An aspartate in a loop of the target, the molybdopterin synthase sulfur carrier subunit from Moraxellaceae, placed a negative charge beside the largely nonpolar surface covered by a 93-residue minibinder. All structures and changes in binding described here were computed, and none was confirmed by measurement.

The target sequence was: MSQIIFEFYGRLGKLANESELSLPIETPIVLEQALQQLAELKPDLSENLERCACAIGDELVSRSMLVEANTRVALLPPVAGG

The starting binder was: QINVNTPENYEKNKDYVRRKLRQSETVKFHRVVDGDTIYVVGYDEDGEPLVNLEFDASKDAAHARKVQRVLKRAFESGRLELLFEFLDILYSQ

Predicted structure:
């Protein structure tokens, strides 16, 4: 069973009560589909998952991207404006 | 120059911000001492500021540092459309 690792930033980390989560999932998979499965596992994150950007390393990626096993995906929600 | 520091201010000025960032020769990305505010400043070729964006990461230094790195990477790679999409997300409510 392969996995995708989601790194939680900002309010996502607070809501998840952890900084990352490894999701067991068949790969390759479209990132949006993996996010949908994460939202099913963690319903409290669902609204914020819809509002975040995704990055692999420091590179922004599209949710339509095909991701492979052991990919680390950073989830970057909105930040507060001053 | 224009200063943008709220979601409302960003929405009102989005097209102007995008135009000024496209016109910028350099963009500086810096974070203030306590790690919770990110500034993005675009400058023309004479070093004059064109646009200033401010983000408050609510005293979350890890979040601020990651946002800073991702913003910098997107601009330096020339992928301005990705940068603009990220700005839309960062300022969303």
């Amino acid at each position: 069973m392969s996995q995708i690792i989601f790194e939680f930033y900002g309010r996502l980390g607070k809501l998840a009560n952890e900084s990352e989560l490894s999701l067991p999932i068949e790969t390759p998979i479209v990132l949006e589909q993996a996010l949908q499965q994460l939202a099913e596992l963690k319903p409290d994150l669902s609204e914020n998952l819809e509002r975040c950007a995704c990055a692999i390393g420091d590179e922004l990626v599209s949710r339509s991207m095909l991701v492979e096993a052991n990919t680390r995906v950073a989830l970057l929600p909105p930040v507060a404006g001053g | 120059q224009i200063n943008v520091n709220t979601p409302e201010n960003y929405e009102k000025n989005k097209d102007y911000v995008r135009r000024k960032l496209r016109q910028s020769e350099t963009v500086k990305f810096h974070r203030v001492v306590d790690g919770d505010t990110i500034y993005v400043v675009g400058y023309d070729e004479d070093g004059e500021p064109l646009v200033n964006l401010e983000f408050d990461a609510s005293k979350d230094a890890a979040h601020a540092r990651k946002v800073q790195r991702v913003l910098k990477r997107a601009f330096e790679s020339g992928r301005l459309e990705l940068l603009f999409e990220f700005l839309d997300i960062l300022y969303s409510q």

The binder's second helix ran from target Tyr9 and Gly10 to that aspartate, Asp58, and its neighbour Glu59. Its third helix lay across target Cys52, Ala53, Leu60, Leu76 and Val79. Each round made substitutions in the best design so far, termed the template.

Round 1 examined D60E+H63F+R73P, and the predicted result was a loss of binding relative to the template. Binder Glu60 traded a salt bridge with target Lys14 for a hydrogen bond to the Gly10 backbone, while Phe63 added packing against target Leu76. Binder Pro73 gave up the salt bridge to target Glu59 and may have strained its helix, although no substitution could be blamed individually.

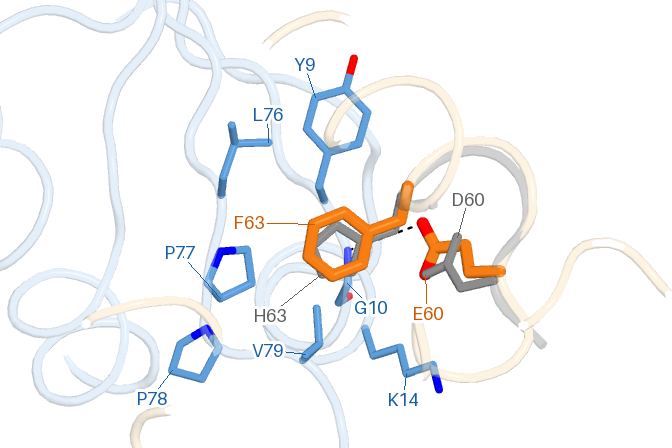
H63F and D60E near target Tyr9, Gly10, Lys14 and Leu76, with old side chains in gray, new ones in orange and target residues in blue. Dashes in these pictures mark polar contacts in a single prediction; the text follows the consensus of the predictions, so the two can differ.

With L90N in place in round 2, modelled binding was weaker than for the template. Binder Leu90, in the third helix, had rested against target Val79 and shared a backbone-to-backbone hydrogen bond with it. Asparagine still bonded to the Val79 backbone but lost the packing and the main-chain pairing, which new contacts elsewhere apparently did not offset.

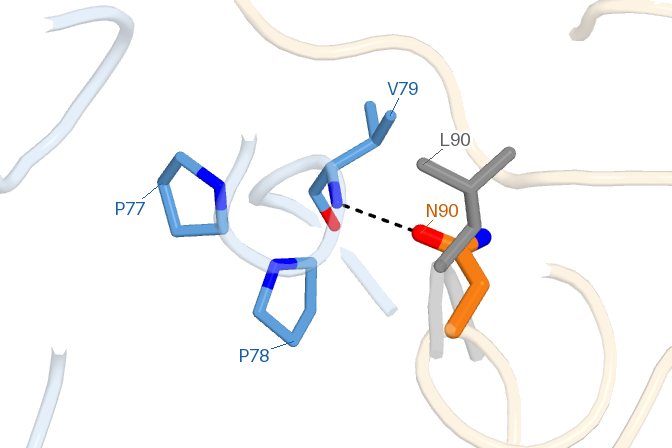
L90N beside target Pro77, Pro78 and Val79.

In round 3, the binder bearing R69F was predicted to hold the target far better, and it became the template. Binder Arg69, in the second helix, had formed a salt bridge with target Asp58, whereas phenylalanine only grazed that residue. Elsewhere, binder Ile89 reached target Pro78, and binder His63 lost contact with target Val79. These contacts did not explain so large a gain.

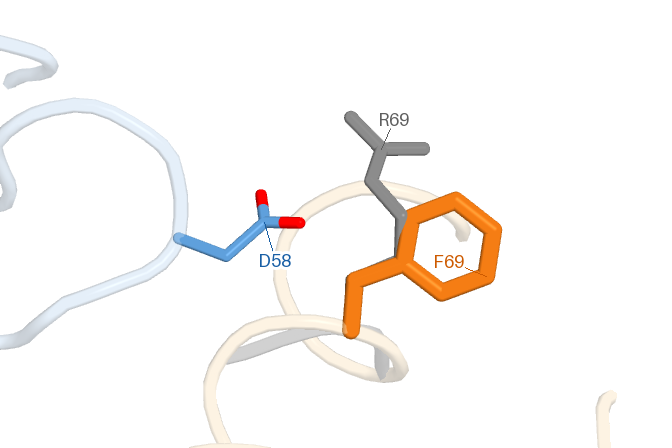
R69F beside target Asp58.

When V70N was introduced in round 4, computed binding was greatly weakened. Like the valine it replaced in the second helix, asparagine lay against target Asp58 and Leu60. The likely cost was enclosing a polar amide beside a leucine, which cannot replace the hydrogen bonds that an amide makes with water.

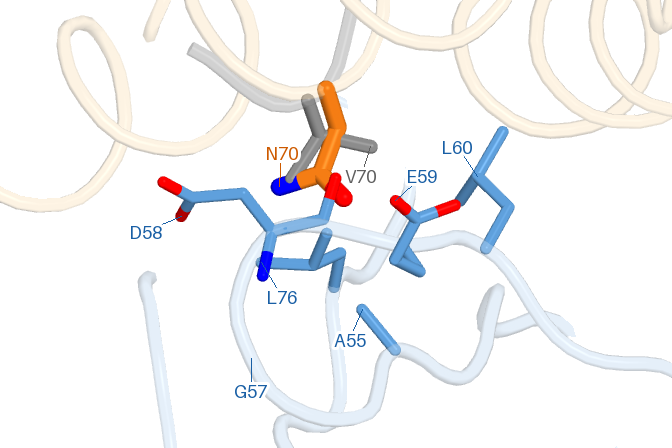
V70N among target Asp58, Glu59, Leu60 and Leu76.

N3D+H63F+L82A, in round 5, was a predicted improvement and was carried forward. Binder Phe63 kept the histidine's contacts with target Tyr9, Gly10 and Pro77 and added Leu76 and Val79, a plausible setting for a nonpolar ring. Binder Ala82 still touched target Leu60, loop position 3 had no stable contact before or after, and Phe69 settled against target Asp58. The gain belonged to the combination.

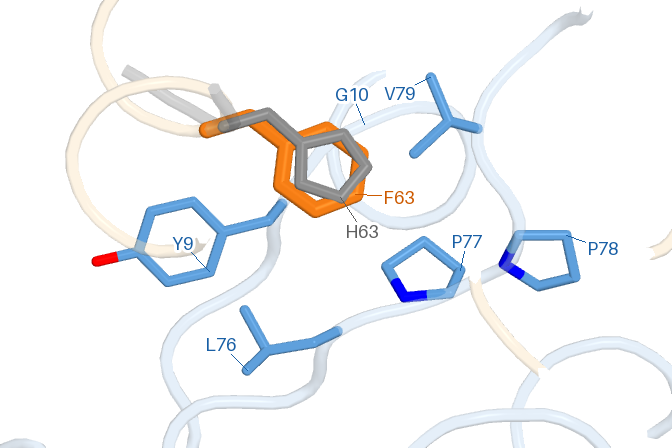
H63F among target Tyr9, Gly10, Leu76, Pro77 and Val79.

Round 6 tested S92Q, and the computed result was parity with the template. Near the binder's C-terminus, serine had only brushed target Arg51 and Pro78. The longer glutamine rested against Pro78, to no evident benefit.

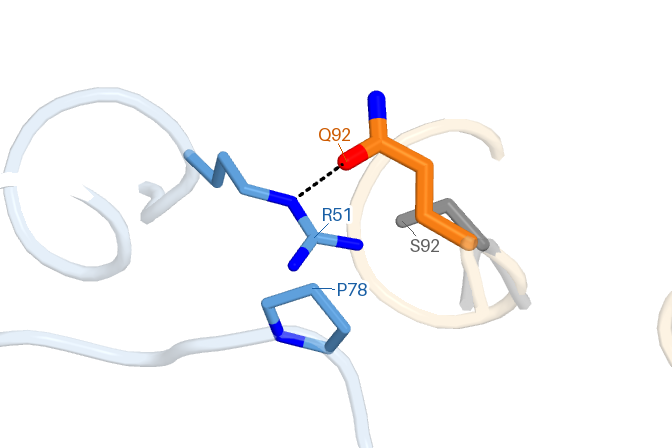
S92Q near target Arg51 and Pro78.

With R73K in round 7, predicted binding was about the same, and the template kept its arginine. Lysine preserved the packing against target Asp58 and Glu59 and the salt bridge to the latter, suggesting that either positive side chain suited this acidic loop.

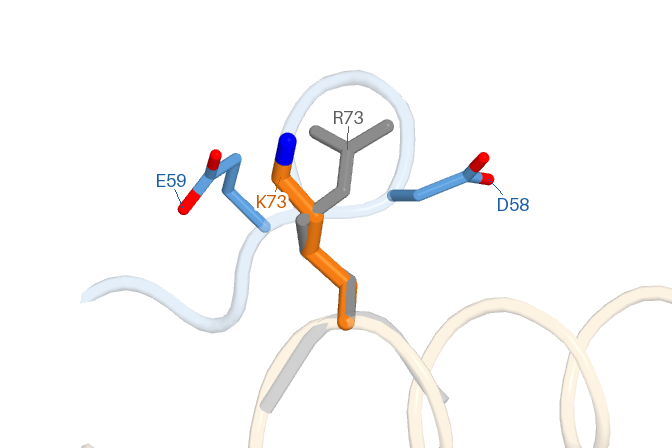
R73K facing target Asp58 and Glu59.

The binder carrying K59L+F69L+I89L in round 8 was expected to bind as well as the template, which it did not replace. Binder Leu59 met target Lys14, where the original lysine had made no lasting contact, and Leu69 stayed against target Asp58. Binder Leu89 added target Arg51 to the isoleucine's contacts with Cys52, Ala53 and Pro78. The broader packing brought no net advantage.

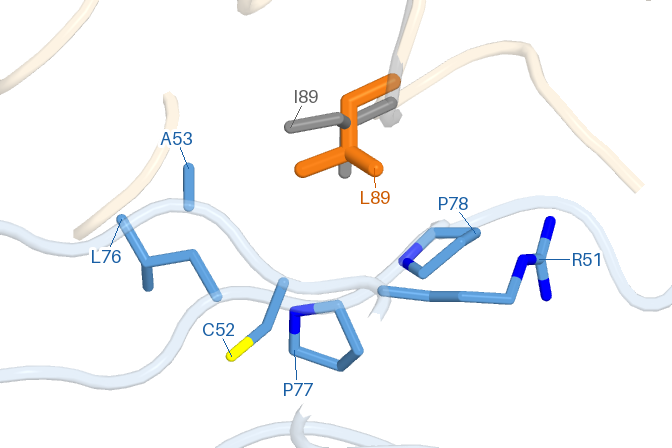
I89L among target Arg51, Cys52, Ala53 and Pro78.

Introducing F63W in round 9 left modelled binding essentially unchanged, and Phe63 was retained. The larger ring lost target Leu76 but reached target Pro78 and Gly82, while binder Leu53 met target Val79. This patch appeared to accommodate extra bulk without rewarding it.

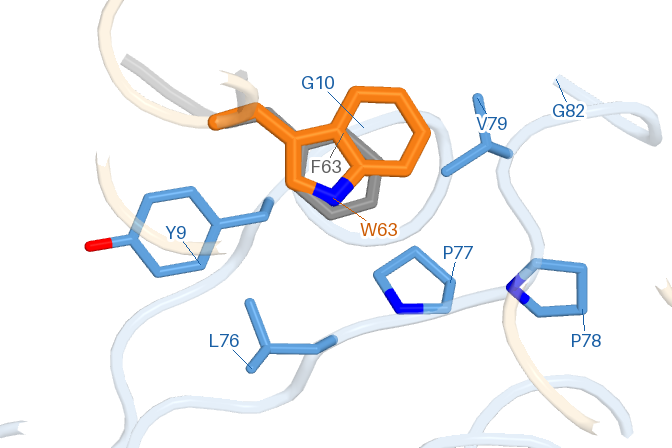
F63W among target Tyr9, Leu76, Pro78, Val79 and Gly82.

D36G, in round 10, was predicted to be neutral and was not adopted. Neither aspartate nor glycine in this binder loop made a persistent contact with the target, consistent with a position outside the interface.

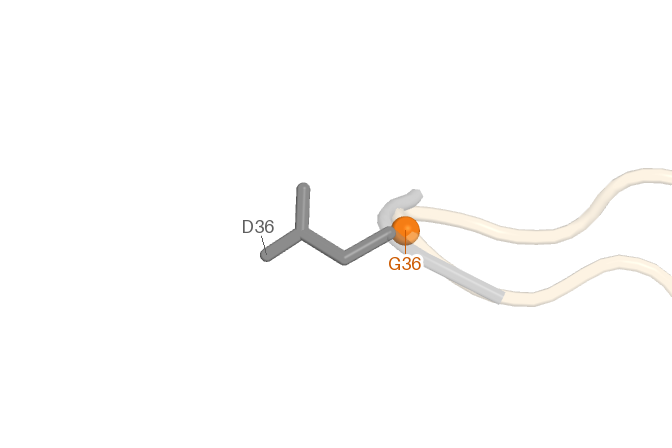
D36G, with no target residue close enough to be drawn.

Round 11 examined F69R+I89T+S92A, and predicted binding matched that of the template, which stayed in place. Binder Thr89 kept target Cys52 but lost Ala53 and Pro78, while binder Ala92 packed against that proline. The restored Arg69 touched target Asp58 without its former salt bridge. Parity was surprising after round 3 and suggested that the value of Phe69 depended on the surrounding sequence.

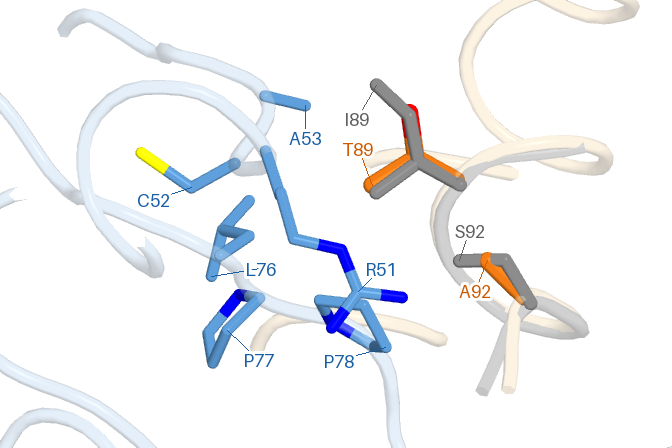
I89T and S92A near target Arg51, Cys52, Ala53 and Pro78.

With F63H in round 13's predecessor still untried, round 12 placed Q93K in the binder, and computed binding was about the same as for the template, so glutamine remained. This terminal residue hydrogen-bonded to target Arg51 through its backbone in both versions, which probably made the side chain unimportant. Binder Ser92 also gained packing against target Pro78.

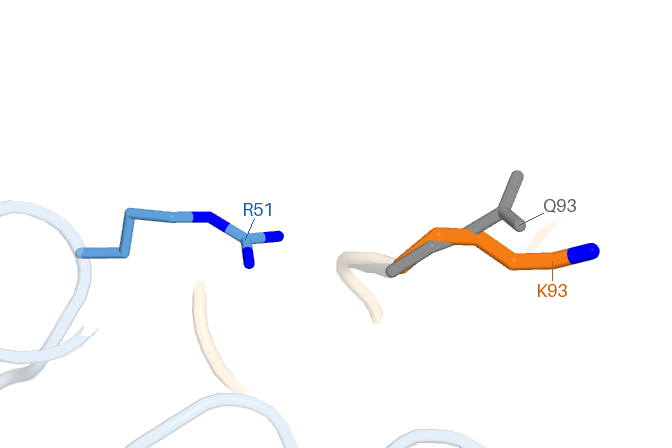
Q93K beside target Arg51.

In round 13, the binder bearing the reversion F63H was predicted to bind as well as the template, which kept Phe63. Histidine held on to target Tyr9, Gly10 and Pro77 but gave up Leu76 and Val79. Those extra contacts therefore seemed dispensable, and the gain in round 5 could not be assigned to phenylalanine alone.

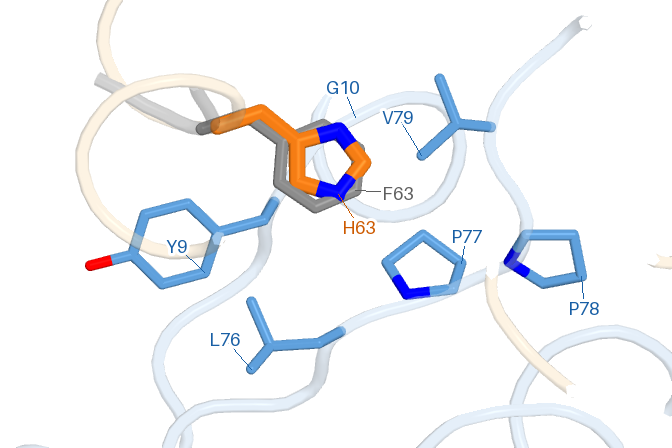
F63H among target Tyr9, Gly10, Leu76, Pro77 and Val79.

When K66L entered the template in round 14, predicted binding fell sharply. Binder Lys66, in the second helix, had laid its aliphatic stem against target Tyr9 and Leu76 while hydrogen-bonding to the Gly57 backbone and forming a salt bridge with Asp58. Leucine kept only the packing, which implicated the missing charged tip.

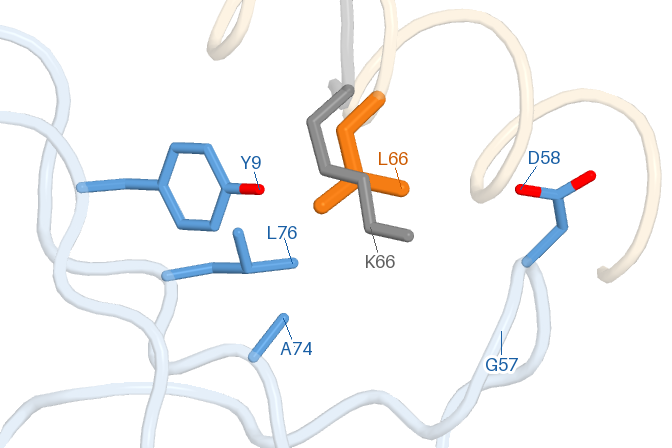
K66L among target Tyr9, Gly57, Asp58 and Leu76.

R73T+I89M+L90Y, in round 15, was modelled as a large setback. Binder Thr73 lost the salt bridge to target Glu59, and Met89 shifted from target Cys52 and Ala53 toward Pro77. Binder Tyr90 still touched target Val79 but lacked the backbone pairing. Any of these changes could have contributed.

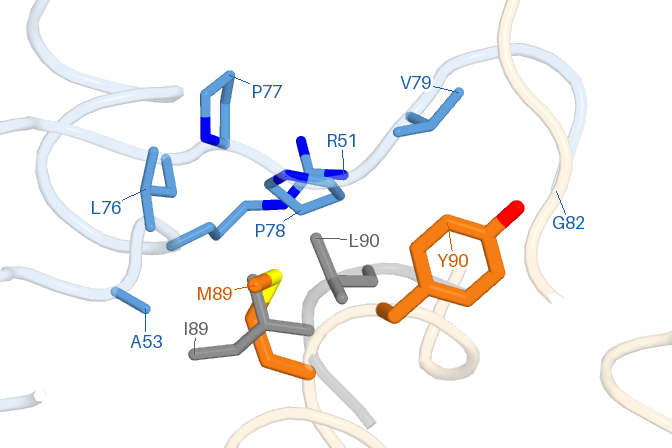
I89M and L90Y near target Ala53, Pro77, Pro78 and Val79.

Round 16 tested K66W, and the computed result was a large loss relative to the template. The variant could not be placed reliably on the target, so its contacts were unknown. Tryptophan cannot reproduce the lysine's salt bridge with target Asp58, a deficiency shared with leucine, and its bulk may also have fitted poorly.

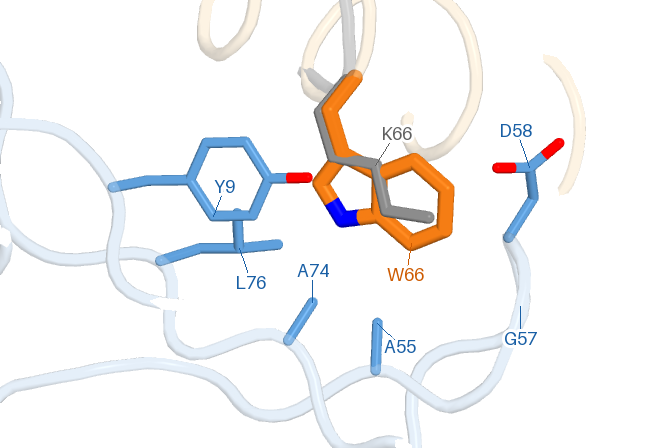
K66W laid onto the earlier design's pose, near target Tyr9, Gly57, Asp58 and Leu76.

With L90D in place in round 17, predicted binding was far weaker than for the template. Aspartate stayed against target Val79 but lost the main-chain hydrogen bond, and binder Ile89 lost target Cys52. A charge beside valine was probably costly, and the backbone pairing had likewise been absent from the asparagine and tyrosine variants.

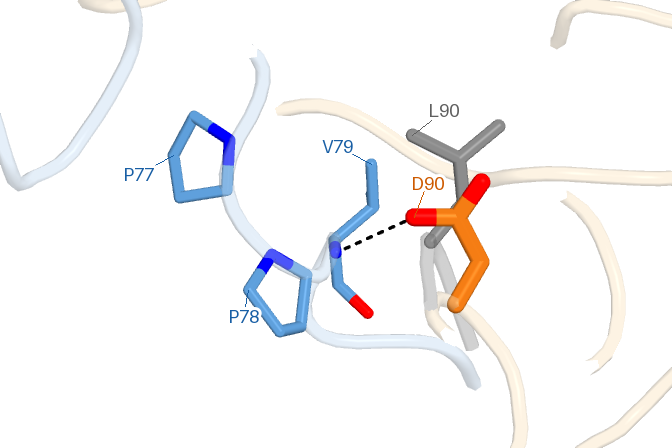
L90D beside target Pro77, Pro78 and Val79.

The best design overall was the template from round 5, carrying N3D+H63F+R69F+L82A. It was predicted to bind far better than the starting binder, with a confidently modelled interface.

Its sequence was: QIDVNTPENYEKNKDYVRRKLRQSETVKFHRVVDGDTIYVVGYDEDGEPLVNLEFDASKDAAFARKVQFVLKRAFESGRLEALFEFLDILYSQ

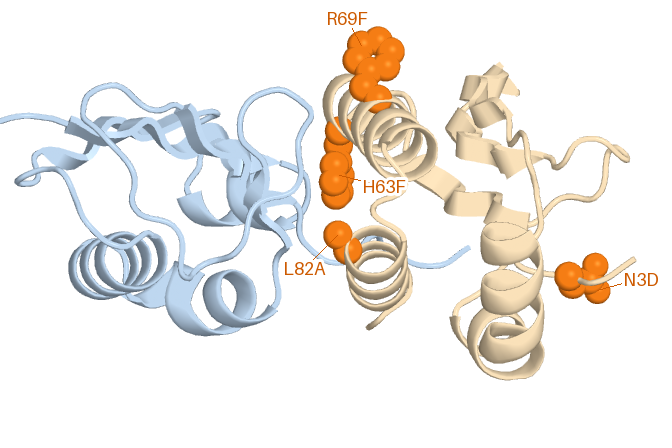
The final complex, with the target in pale blue, the binder in pale orange and side chains that differ from the start as orange spheres.

Taken together, the predictions favored a binder that met the target's acidic loop with positive charge and the adjoining surface with nonpolar side chains. On the second helix, they favored Lys66, joining target Gly57 and Asp58 to Tyr9 and Leu76, a nonpolar Val70 against target Leu60, and arginine or lysine at position 73 opposite target Glu59. On the third, they favored Leu90, packed and backbone-paired with target Val79. Binder Phe55, Arg79 and Phe86 also lay in the interface but were never varied.

Phenylalanine was favored at binder position 69, although leucine and arginine were tolerated in combinations. Position 63 accepted histidine, phenylalanine or tryptophan, alanine sufficed at 82, and positions 36, 92 and 93 were indifferent to the substitutions tried. The predictions argued against replacing Lys66 with an uncharged hydrophobic residue, placing polar side chains at 70 or 90 and, less certainly, giving up the salt bridge at 73.